# Mutating a nanobody against an XRE family transcriptional regulator

The surface covered by this nanobody consisted of helices and adjoining loops, where charged side chains lay among small polar and hydrophobic ones. It belonged to an XRE family transcriptional regulator from Gammaproteobacteria.

Target sequence: MHPADIKAALEKANSNQLEIARLCKVSDSCVNHIIYGRSTSRRIADVIAAKTGLPLSQLWPGRYEKTPRQAA

Starting nanobody: DVQLVESGGGLVQAGGSLGLSCAASGTISKDYQMGWYRQAPGKQREMVATSVSSGVSIYADSAKGRFTISRDNAKNTVYLQMNSLKPEDTAVYYCMYSDVHDRDDDDDYWGQGTQVTVSS

Predicted starting complex, target first:
């Protein structure tokens, strides 16, 4: 999904990058990097997915489909 | 290192309720996020609910109105109360812990999972 469309989906859901940054206690630039696919963060990406109502596979195809590592 | 101990899974009839808990121990950061995820056979692991460091609860659409996440910071424990369960809620439920920072979260900690089975 294009980064501009992800930002628009947040706006349509009455949210924005600044709100995501505040909720997750990260910088605005950190959230921007996640939206643009320059960095990955499951915890932040899932908050964006929940706010937009869109699945991770639609927002970032192929980026979050790995099996997570188990805790020891 | 963080260890996660999940409990509370099982078999339940459709329309029933089930409570899950997950306790984190070890080197627990000052600010952390914990949440519940689930994975049904042949499907990708999906978030159900998360409690962000501020204490705000965030839910996937599939969970809204039926599931409640809560958090006890004194015990570093997160809970998921699941009501009005449906057969499509059948999955392995995983607890996840993540330290709050501006880096990639490739080192998220996951529990071993607990099976929840909802029969019709």
């Amino acid at each position: 999904m294009h980064p501009a469309d992800i930002k628009a989906a947040l706006e349509k859901a009455n949210s924005n990058q600044l709100e995501i940054a505040r909720l997750c206690k990260v910088s605005d630039s950190c959230v921007n990097h996640i939206i643009y696919g320059r960095s990955t963060s499951r915890r932040i990406a899932d908050v964006i997915a929940a706010k937009t109502g869109l699945p991770l596979s639609q927002l970032w195809p192929g980026r979050y489909e790995k099996t997570p590592r188990q805790a020891a | 290192d963080v260890q996660l101990v999940e409990s509370g899974g099982g078999l339940v009839q459709a329309g029933g309720s089930l409570g899950l808990s997950c306790a984190a121990s070890g080197t627990i950061s000052k600010d952390y996020q914990m949440g519940w995820y689930r994975q049904a056979p042949g499907k990708q692991r999906e978030m159900v609910a998360t409690s962000v460091s501020s204490g705000v609860s965030i839910y996937a659409d599939s969970a809204k109105g039926r599931f409640t996440i809560s958090r006890d910071n004194a015990k570093n424990t997160v809970y998921l109360q699941m009501n009005s369960l449906k057969p499509e809620d059948t999955a392995v439920y995983y607890c996840m812990y993540s330290d709050v920072h501006d880096r990639d979260d490739d080192d998220d900690y996951w529990g071993q999972g607990t099976q929840v089975t909802v029969s019709s």

All structures and binding effects were computed and would need confirming by experiment. Numbering is sequential along each chain, not by an antibody scheme, and residues are the nanobody's unless marked as the target's. Each variant was made from the best design so far, called the parent.

## Glutamate in place of Asp31

Asp31, in the binding loop CDR1, formed a salt bridge with target Lys25. The glutamate variant was predicted to bind about as strongly as the parent. The bridge survived, suggesting that either acidic side chain could reach the lysine, although Ser53 lost contact with it. The parent was retained.

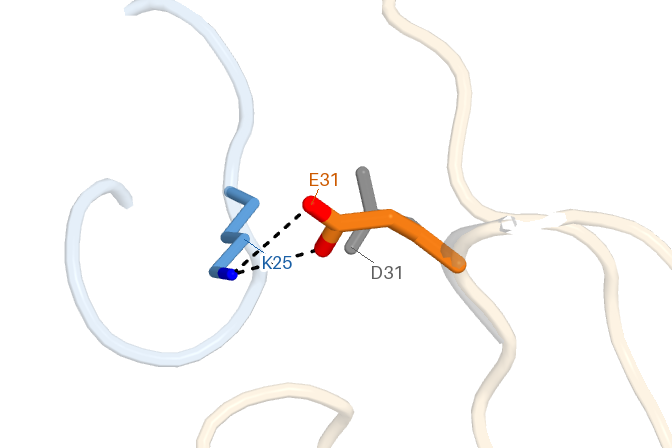
Glutamate in place of Asp31 near target Lys25, with the old side chain gray, the new one orange and the target blue. Throughout, dashed lines are the polar contacts of just the one model drawn; the discussion ignores those that don't recur across predictions.

## Tyrosine in place of Val52 and glutamine in place of Ser98

Val52 in CDR2 rested against target Leu23, and Ser98 in CDR3 against target Arg43. Together, the mutations appeared highly unfavorable to predicted binding. No reliable binding arrangement emerged, and the pair was dropped. Either larger side chain may have crowded the interface.

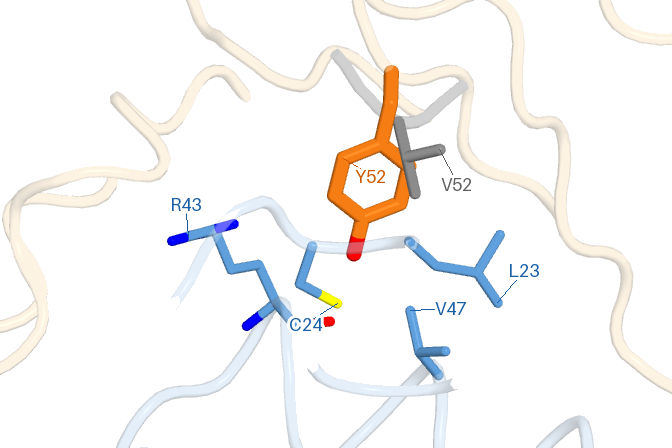
Tyrosine in place of Val52, overlaid on the parent's pose, with target Leu23, Cys24, Arg43 and Val47.

## Phenylalanine in place of His101

His101 in CDR3 hydrogen-bonded through its backbone to target Arg43. The phenylalanine form was predicted to grip far less tightly and was discarded. The ring touched target Val26 and Arg43, but the hydrogen bond disappeared, and Gln33, Ser98 and Val100 each lost an interaction with that arginine. Accommodating the nonpolar ring probably displaced the loop.

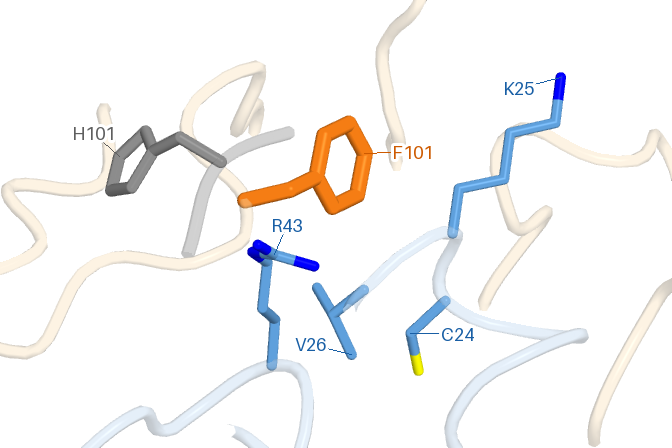
Phenylalanine in place of His101, with target Cys24, Lys25, Val26 and Arg43.

## Aspartate in place of Tyr109

Tyr109 in CDR3 lay against target Ala71. The aspartate variant was computed to bind less strongly than the parent, which was kept. Asp109 found no lasting partner, and Gln33, His101 and Asp102 lost hydrogen bonds, although Val100 gained one. The aromatic ring may have helped position CDR3.

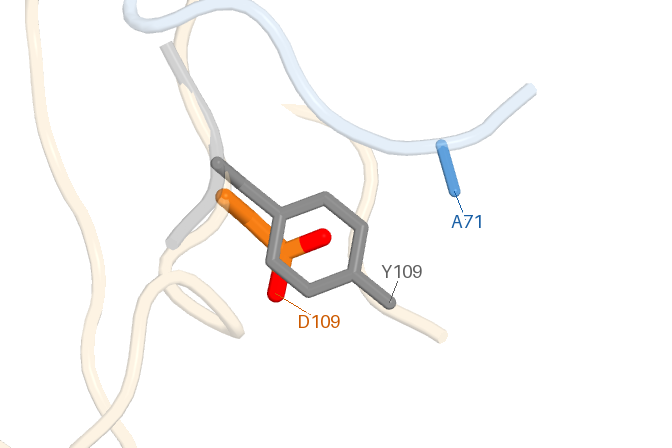
Aspartate in place of Tyr109, with target Ala71.

## Tryptophan in place of Ile58

Ile58 in CDR2 made a hydrophobic contact with target Val47. Tryptophan here seemed very unfavorable to modelled binding and was rejected. The nanobody could not be placed with confidence, perhaps because the broad indole ring did not fit against the target helix.

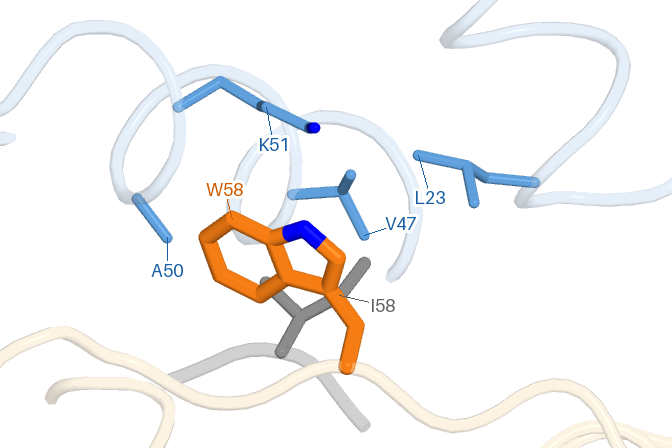
Tryptophan in place of Ile58, with target Leu23, Val47, Ala50 and Lys51.

## Isoleucine in place of Val100

Val100 in CDR3 touched target Lys25 and Arg43. The isoleucine form was expected to hold the target less tightly and was set aside. Ile100 kept only the lysine contact. Ser53 and Ser54 gained hydrogen bonds while His101 and Asp102 lost theirs, suggesting that the added bulk shifted the fit at the expense of CDR3.

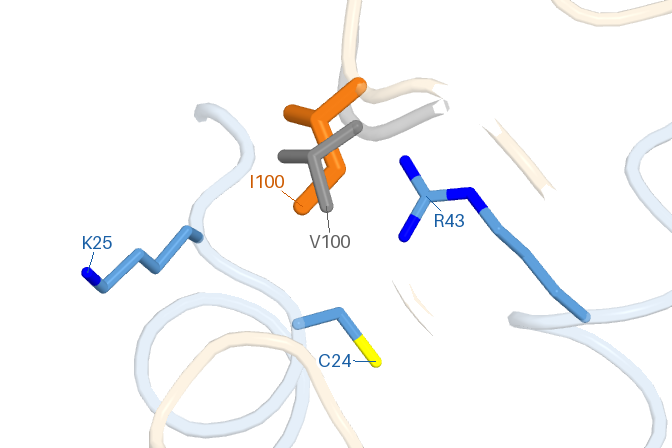
Isoleucine in place of Val100, with target Cys24, Lys25 and Arg43.

## Leucine in place of Tyr59

Tyr59 in CDR2 only grazed target Ala50. The leucine variant was predicted to bind far less strongly, so the parent stood. Leu59 grazed the same residue, while distant Gln33, His101 and Asp102 lost hydrogen bonds and Val100 gained one. The local contacts did not explain so large an effect.

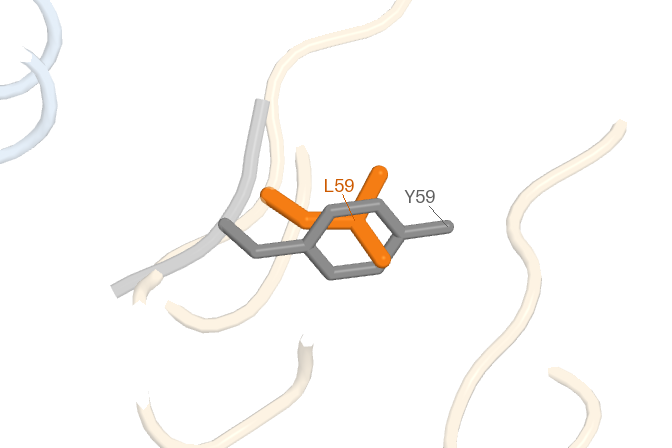
Leucine in place of Tyr59, with no target residue close enough to draw.

## Alanine in place of His101

The parent's His101 made a backbone hydrogen bond to target Arg43. Alanine here appeared unfavorable to computed binding and was not kept. It made no persistent target contact. Since phenylalanine had also lost this bond, the histidine side chain probably helped hold the backbone in position.

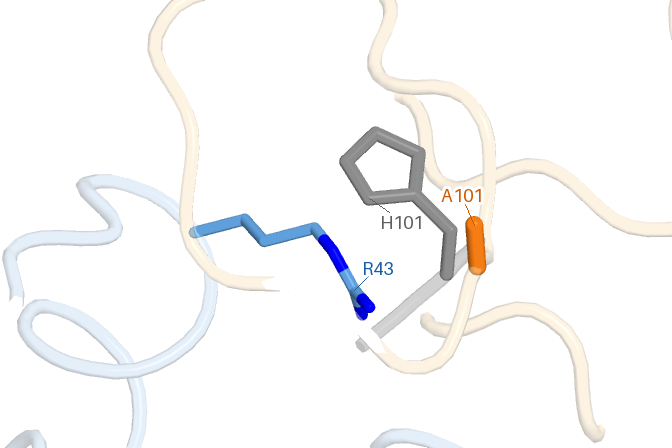
Alanine in place of His101, with target Arg43.

## Serine in place of Asp31 and tryptophan in place of Asp99

Asp31 paired with target Lys25, while Asp99 in CDR3 brushed target Arg43. The doubly mutated form had a weaker predicted grip and was dropped. The salt bridge vanished, Trp99 remained peripheral, and Val100 lost contact with target Arg43. Losing the charge pair was a plausible cause, though neither mutation was tested alone.

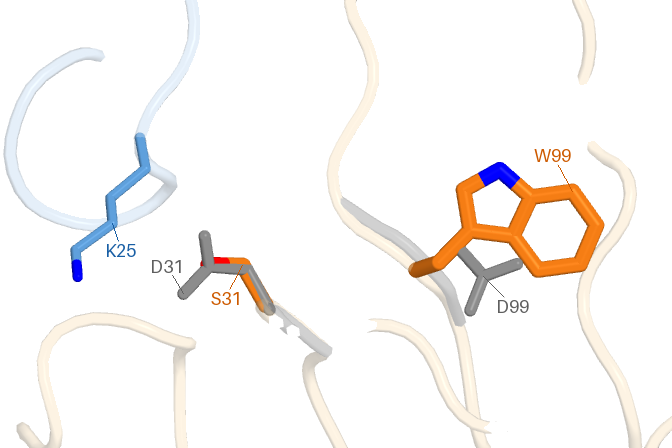
Serine in place of Asp31 and tryptophan in place of Asp99, with target Lys25.

## Tryptophan in place of Asp31 and aspartate in place of Tyr59

Asp31 bridged to target Lys25, and Tyr59 scarcely reached target Ala50. This variant was predicted to bind much less strongly than the parent and was discarded. It gave no dependable model of the complex. Loss of the acid, the tyrosine or both could have been responsible.

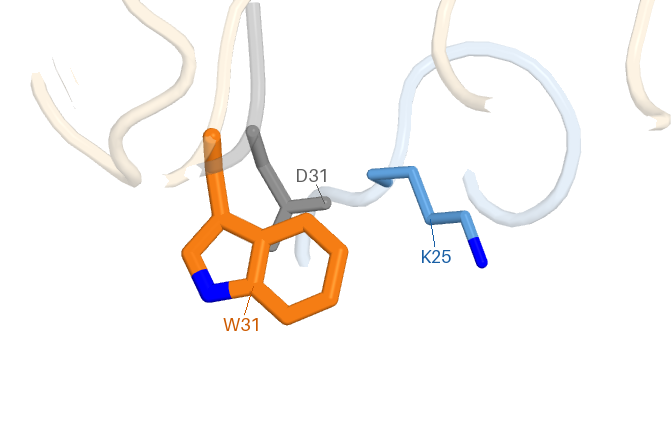
Tryptophan in place of Asp31, with target Lys25.

## Threonine in place of Asp105

Asp105 in CDR3 made marginal contact with target Thr40. Threonine seemed inconsequential for predicted binding, and the parent stayed. Thr105 had no steady partner, and the other contacts held, suggesting that this particular negative charge contributed little.

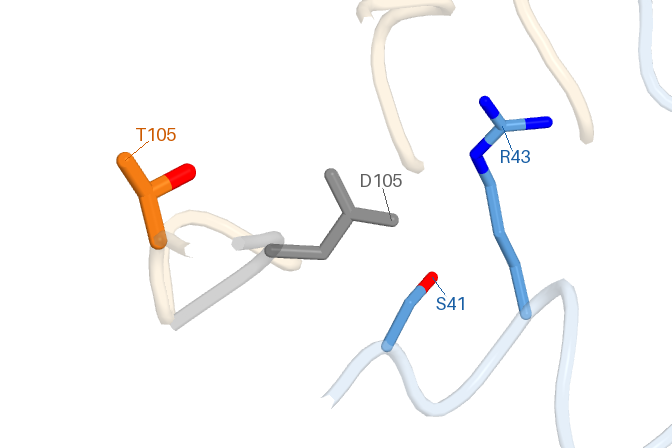
Threonine in place of Asp105, with target Ser41 and Arg43.

## Lysine in place of both Gln33 and Asp105

Gln33 in CDR1 lay against target Arg43 and hydrogen-bonded to its backbone and side chain, while Asp105 skimmed target Thr40. The double lysine form was computed to grip far less tightly and was rejected. No convincing complex emerged. Repulsion between Lys33 and the target arginine was plausible, but Lys105 may also have contributed.

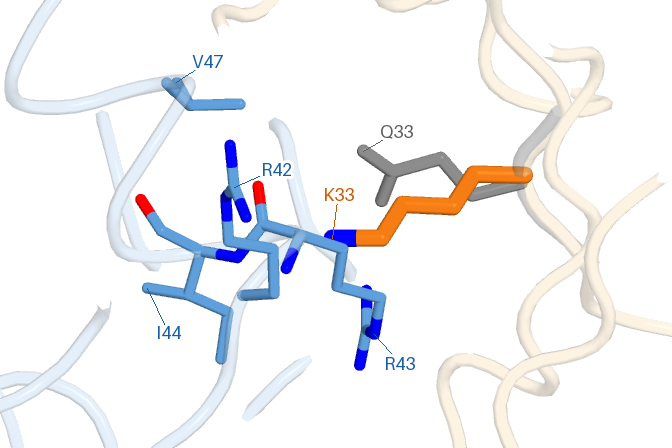
Lysine in place of Gln33, overlaid on the parent's pose, with target Arg42, Arg43, Ile44 and Val47.

## Asparagine in place of Asp99 and glutamate in place of Asp104

Asp99 brushed target Arg43, while Asp104 in CDR3 touched target Ser39 and hydrogen-bonded to the backbone of target Thr40. The variant was expected to bind about as strongly as the parent, which was retained. Asn99 stayed peripheral, and Glu104 kept only the serine contact, so the hydrogen bond appeared dispensable in this combination.

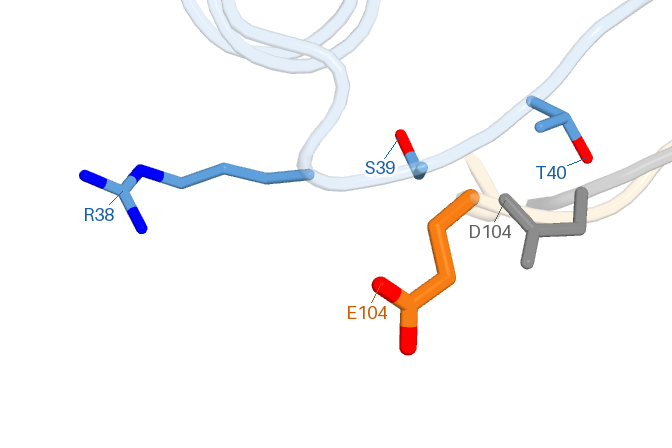
Glutamate in place of Asp104, with target Arg38, Ser39 and Thr40.

## Glycine in place of Ser98 and glutamate in place of Val100

Both original residues touched target Arg43, and Val100 also met target Lys25. The pair appeared strongly unfavorable to modelled binding and was dropped. The nanobody's placement became uncertain. Glycine may have loosened the loop, or glutamate may have been a poor substitute for nonpolar packing despite the nearby positive charges.

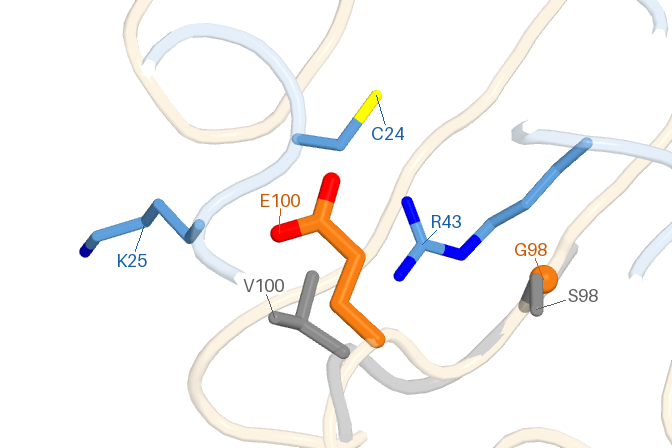
Glycine in place of Ser98 and glutamate in place of Val100, with target Cys24, Lys25 and Arg43.

## Phenylalanine in place of Ser53 and glutamate in place of Asp105

Ser53 in CDR2 touched target Lys25, and Asp105 lay at the fringe of target Thr40. This form was predicted to grip more tightly and became the parent. Phe53 packed against target Leu23 and Lys25, Asp31 added packing against the lysine, and Val56 lost contact with the leucine. Glu105 remained marginal. The ring covering the leucine and the nonpolar stem of the lysine was the likelier explanation, although neither mutation was isolated.

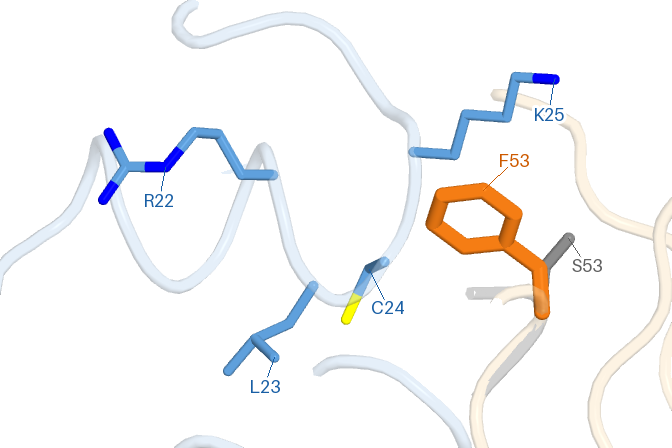
Phenylalanine in place of Ser53, with target Arg22, Leu23, Cys24 and Lys25.

## Glutamate in place of Asp102

In the new parent, Asp102 in CDR3 touched target Val26 and hydrogen-bonded to target Ser27. The glutamate variant was predicted to bind more strongly and was carried forward. Glu102 kept those contacts, reached target Cys30 and recovered a bond to the backbone of target Ser27 seen in the starting design. Its extra methylene group probably improved both packing and reach. Elsewhere, Val56 regained target Leu23 and Val100 lost target Arg43.

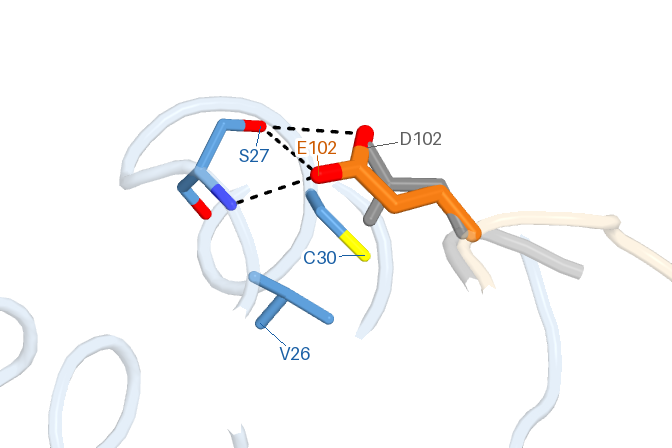
Glutamate in place of Asp102, with target Val26, Ser27 and Cys30.

## Tryptophan in place of Val56

Val56 in CDR2 rested on target Leu23. Tryptophan seemed highly unfavorable to computed binding and was discarded. No trustworthy arrangement was found. With Val52 and Phe53 already against that leucine, there may have been no room for an indole ring.

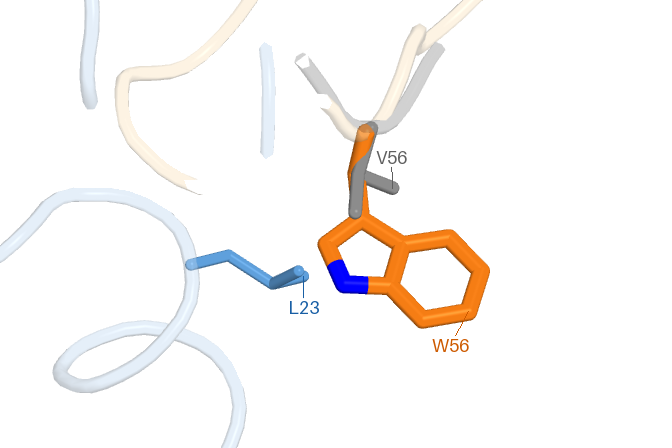
Tryptophan in place of Val56, with target Leu23.

## Glutamine in place of Asp108

Asp108 in CDR3 lightly touched target Arg42. The glutamine form had a looser predicted grip and was not adopted. Gln108 packed against that arginine, but Gln33 lost its bond to the backbone of target Arg43. The closer contact may not have repaid the loss of this bond and of a negative charge near the arginines.

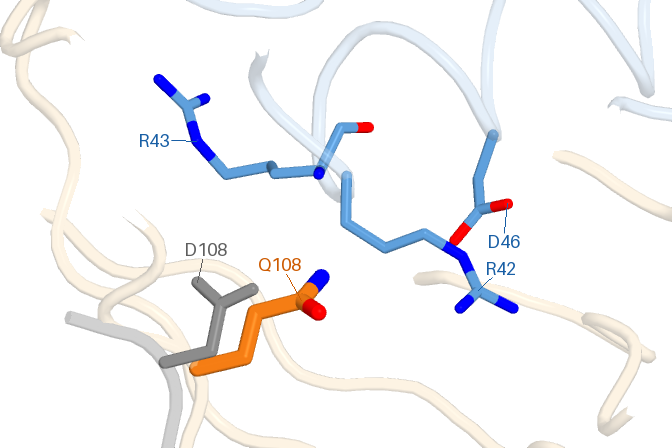
Glutamine in place of Asp108, with target Arg42, Arg43 and Asp46.

## Arginine in place of Thr50 and glutamine in place of Glu102

Thr50 in CDR2 grazed target Val47, while Glu102 engaged target Val26, Ser27 and Cys30. The variant was predicted to bind far less strongly than the parent and was rejected. Its contacts could not be assigned reliably. Arginine may have crowded the interface, or neutral glutamine may have made poorer hydrogen bonds.

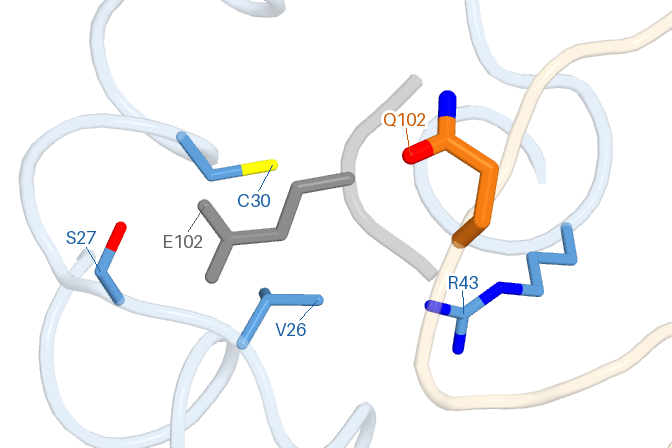
Glutamine in place of Glu102, overlaid on the parent's pose, with target Val26, Ser27, Cys30 and Arg43.

## The final design and what the target favored

The best design carried phenylalanine in place of Ser53 and glutamate in place of both Asp102 and Asp105. Its predicted binding was far better than that of the starting nanobody, and its interface was modelled with confidence.

Final nanobody: DVQLVESGGGLVQAGGSLGLSCAASGTISKDYQMGWYRQAPGKQREMVATSVFSGVSIYADSAKGRFTISRDNAKNTVYLQMNSLKPEDTAVYYCMYSDVHERDEDDDYWGQGTQVTVSS

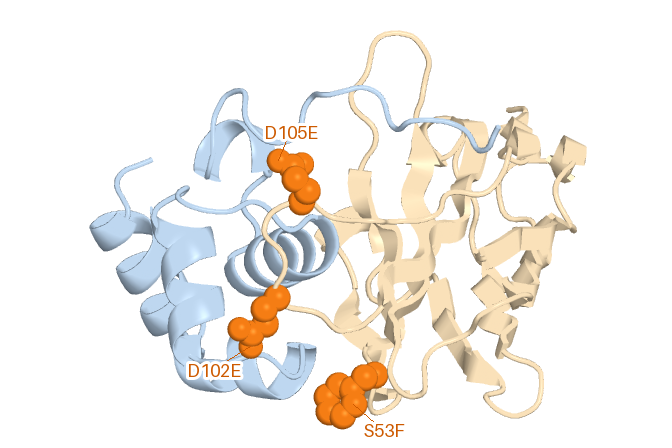
The final complex, with the target pale blue, the nanobody pale orange and the mutated side chains as orange spheres.

The predictions favored hydrophobic cover over target Leu23 and Val47, supplied by modest aliphatic side chains at binder positions 52, 56 and 58 and probably helped by an aromatic ring at 53. They also favored an acid at 31 facing target Lys25, and glutamate at 102 reaching target Ser27 and Cys30. Around target Arg43, the preferred designs kept the hydrogen bonds of Gln33 and His101, with small Ser98 and Val100 alongside. Framework residues Tyr37, Arg45, Met47 and Trp110, never mutated, covered target Arg42, Asp46 and Pro68.

The predictions disfavored tryptophan at 56 or 58, replacement of His101, and the combinations that added positive charge near this basic surface. They also favored keeping Tyr59, Asp108 and Tyr109 despite their sparse contacts, whereas positions 99, 104 and 105 tolerated mild polar changes.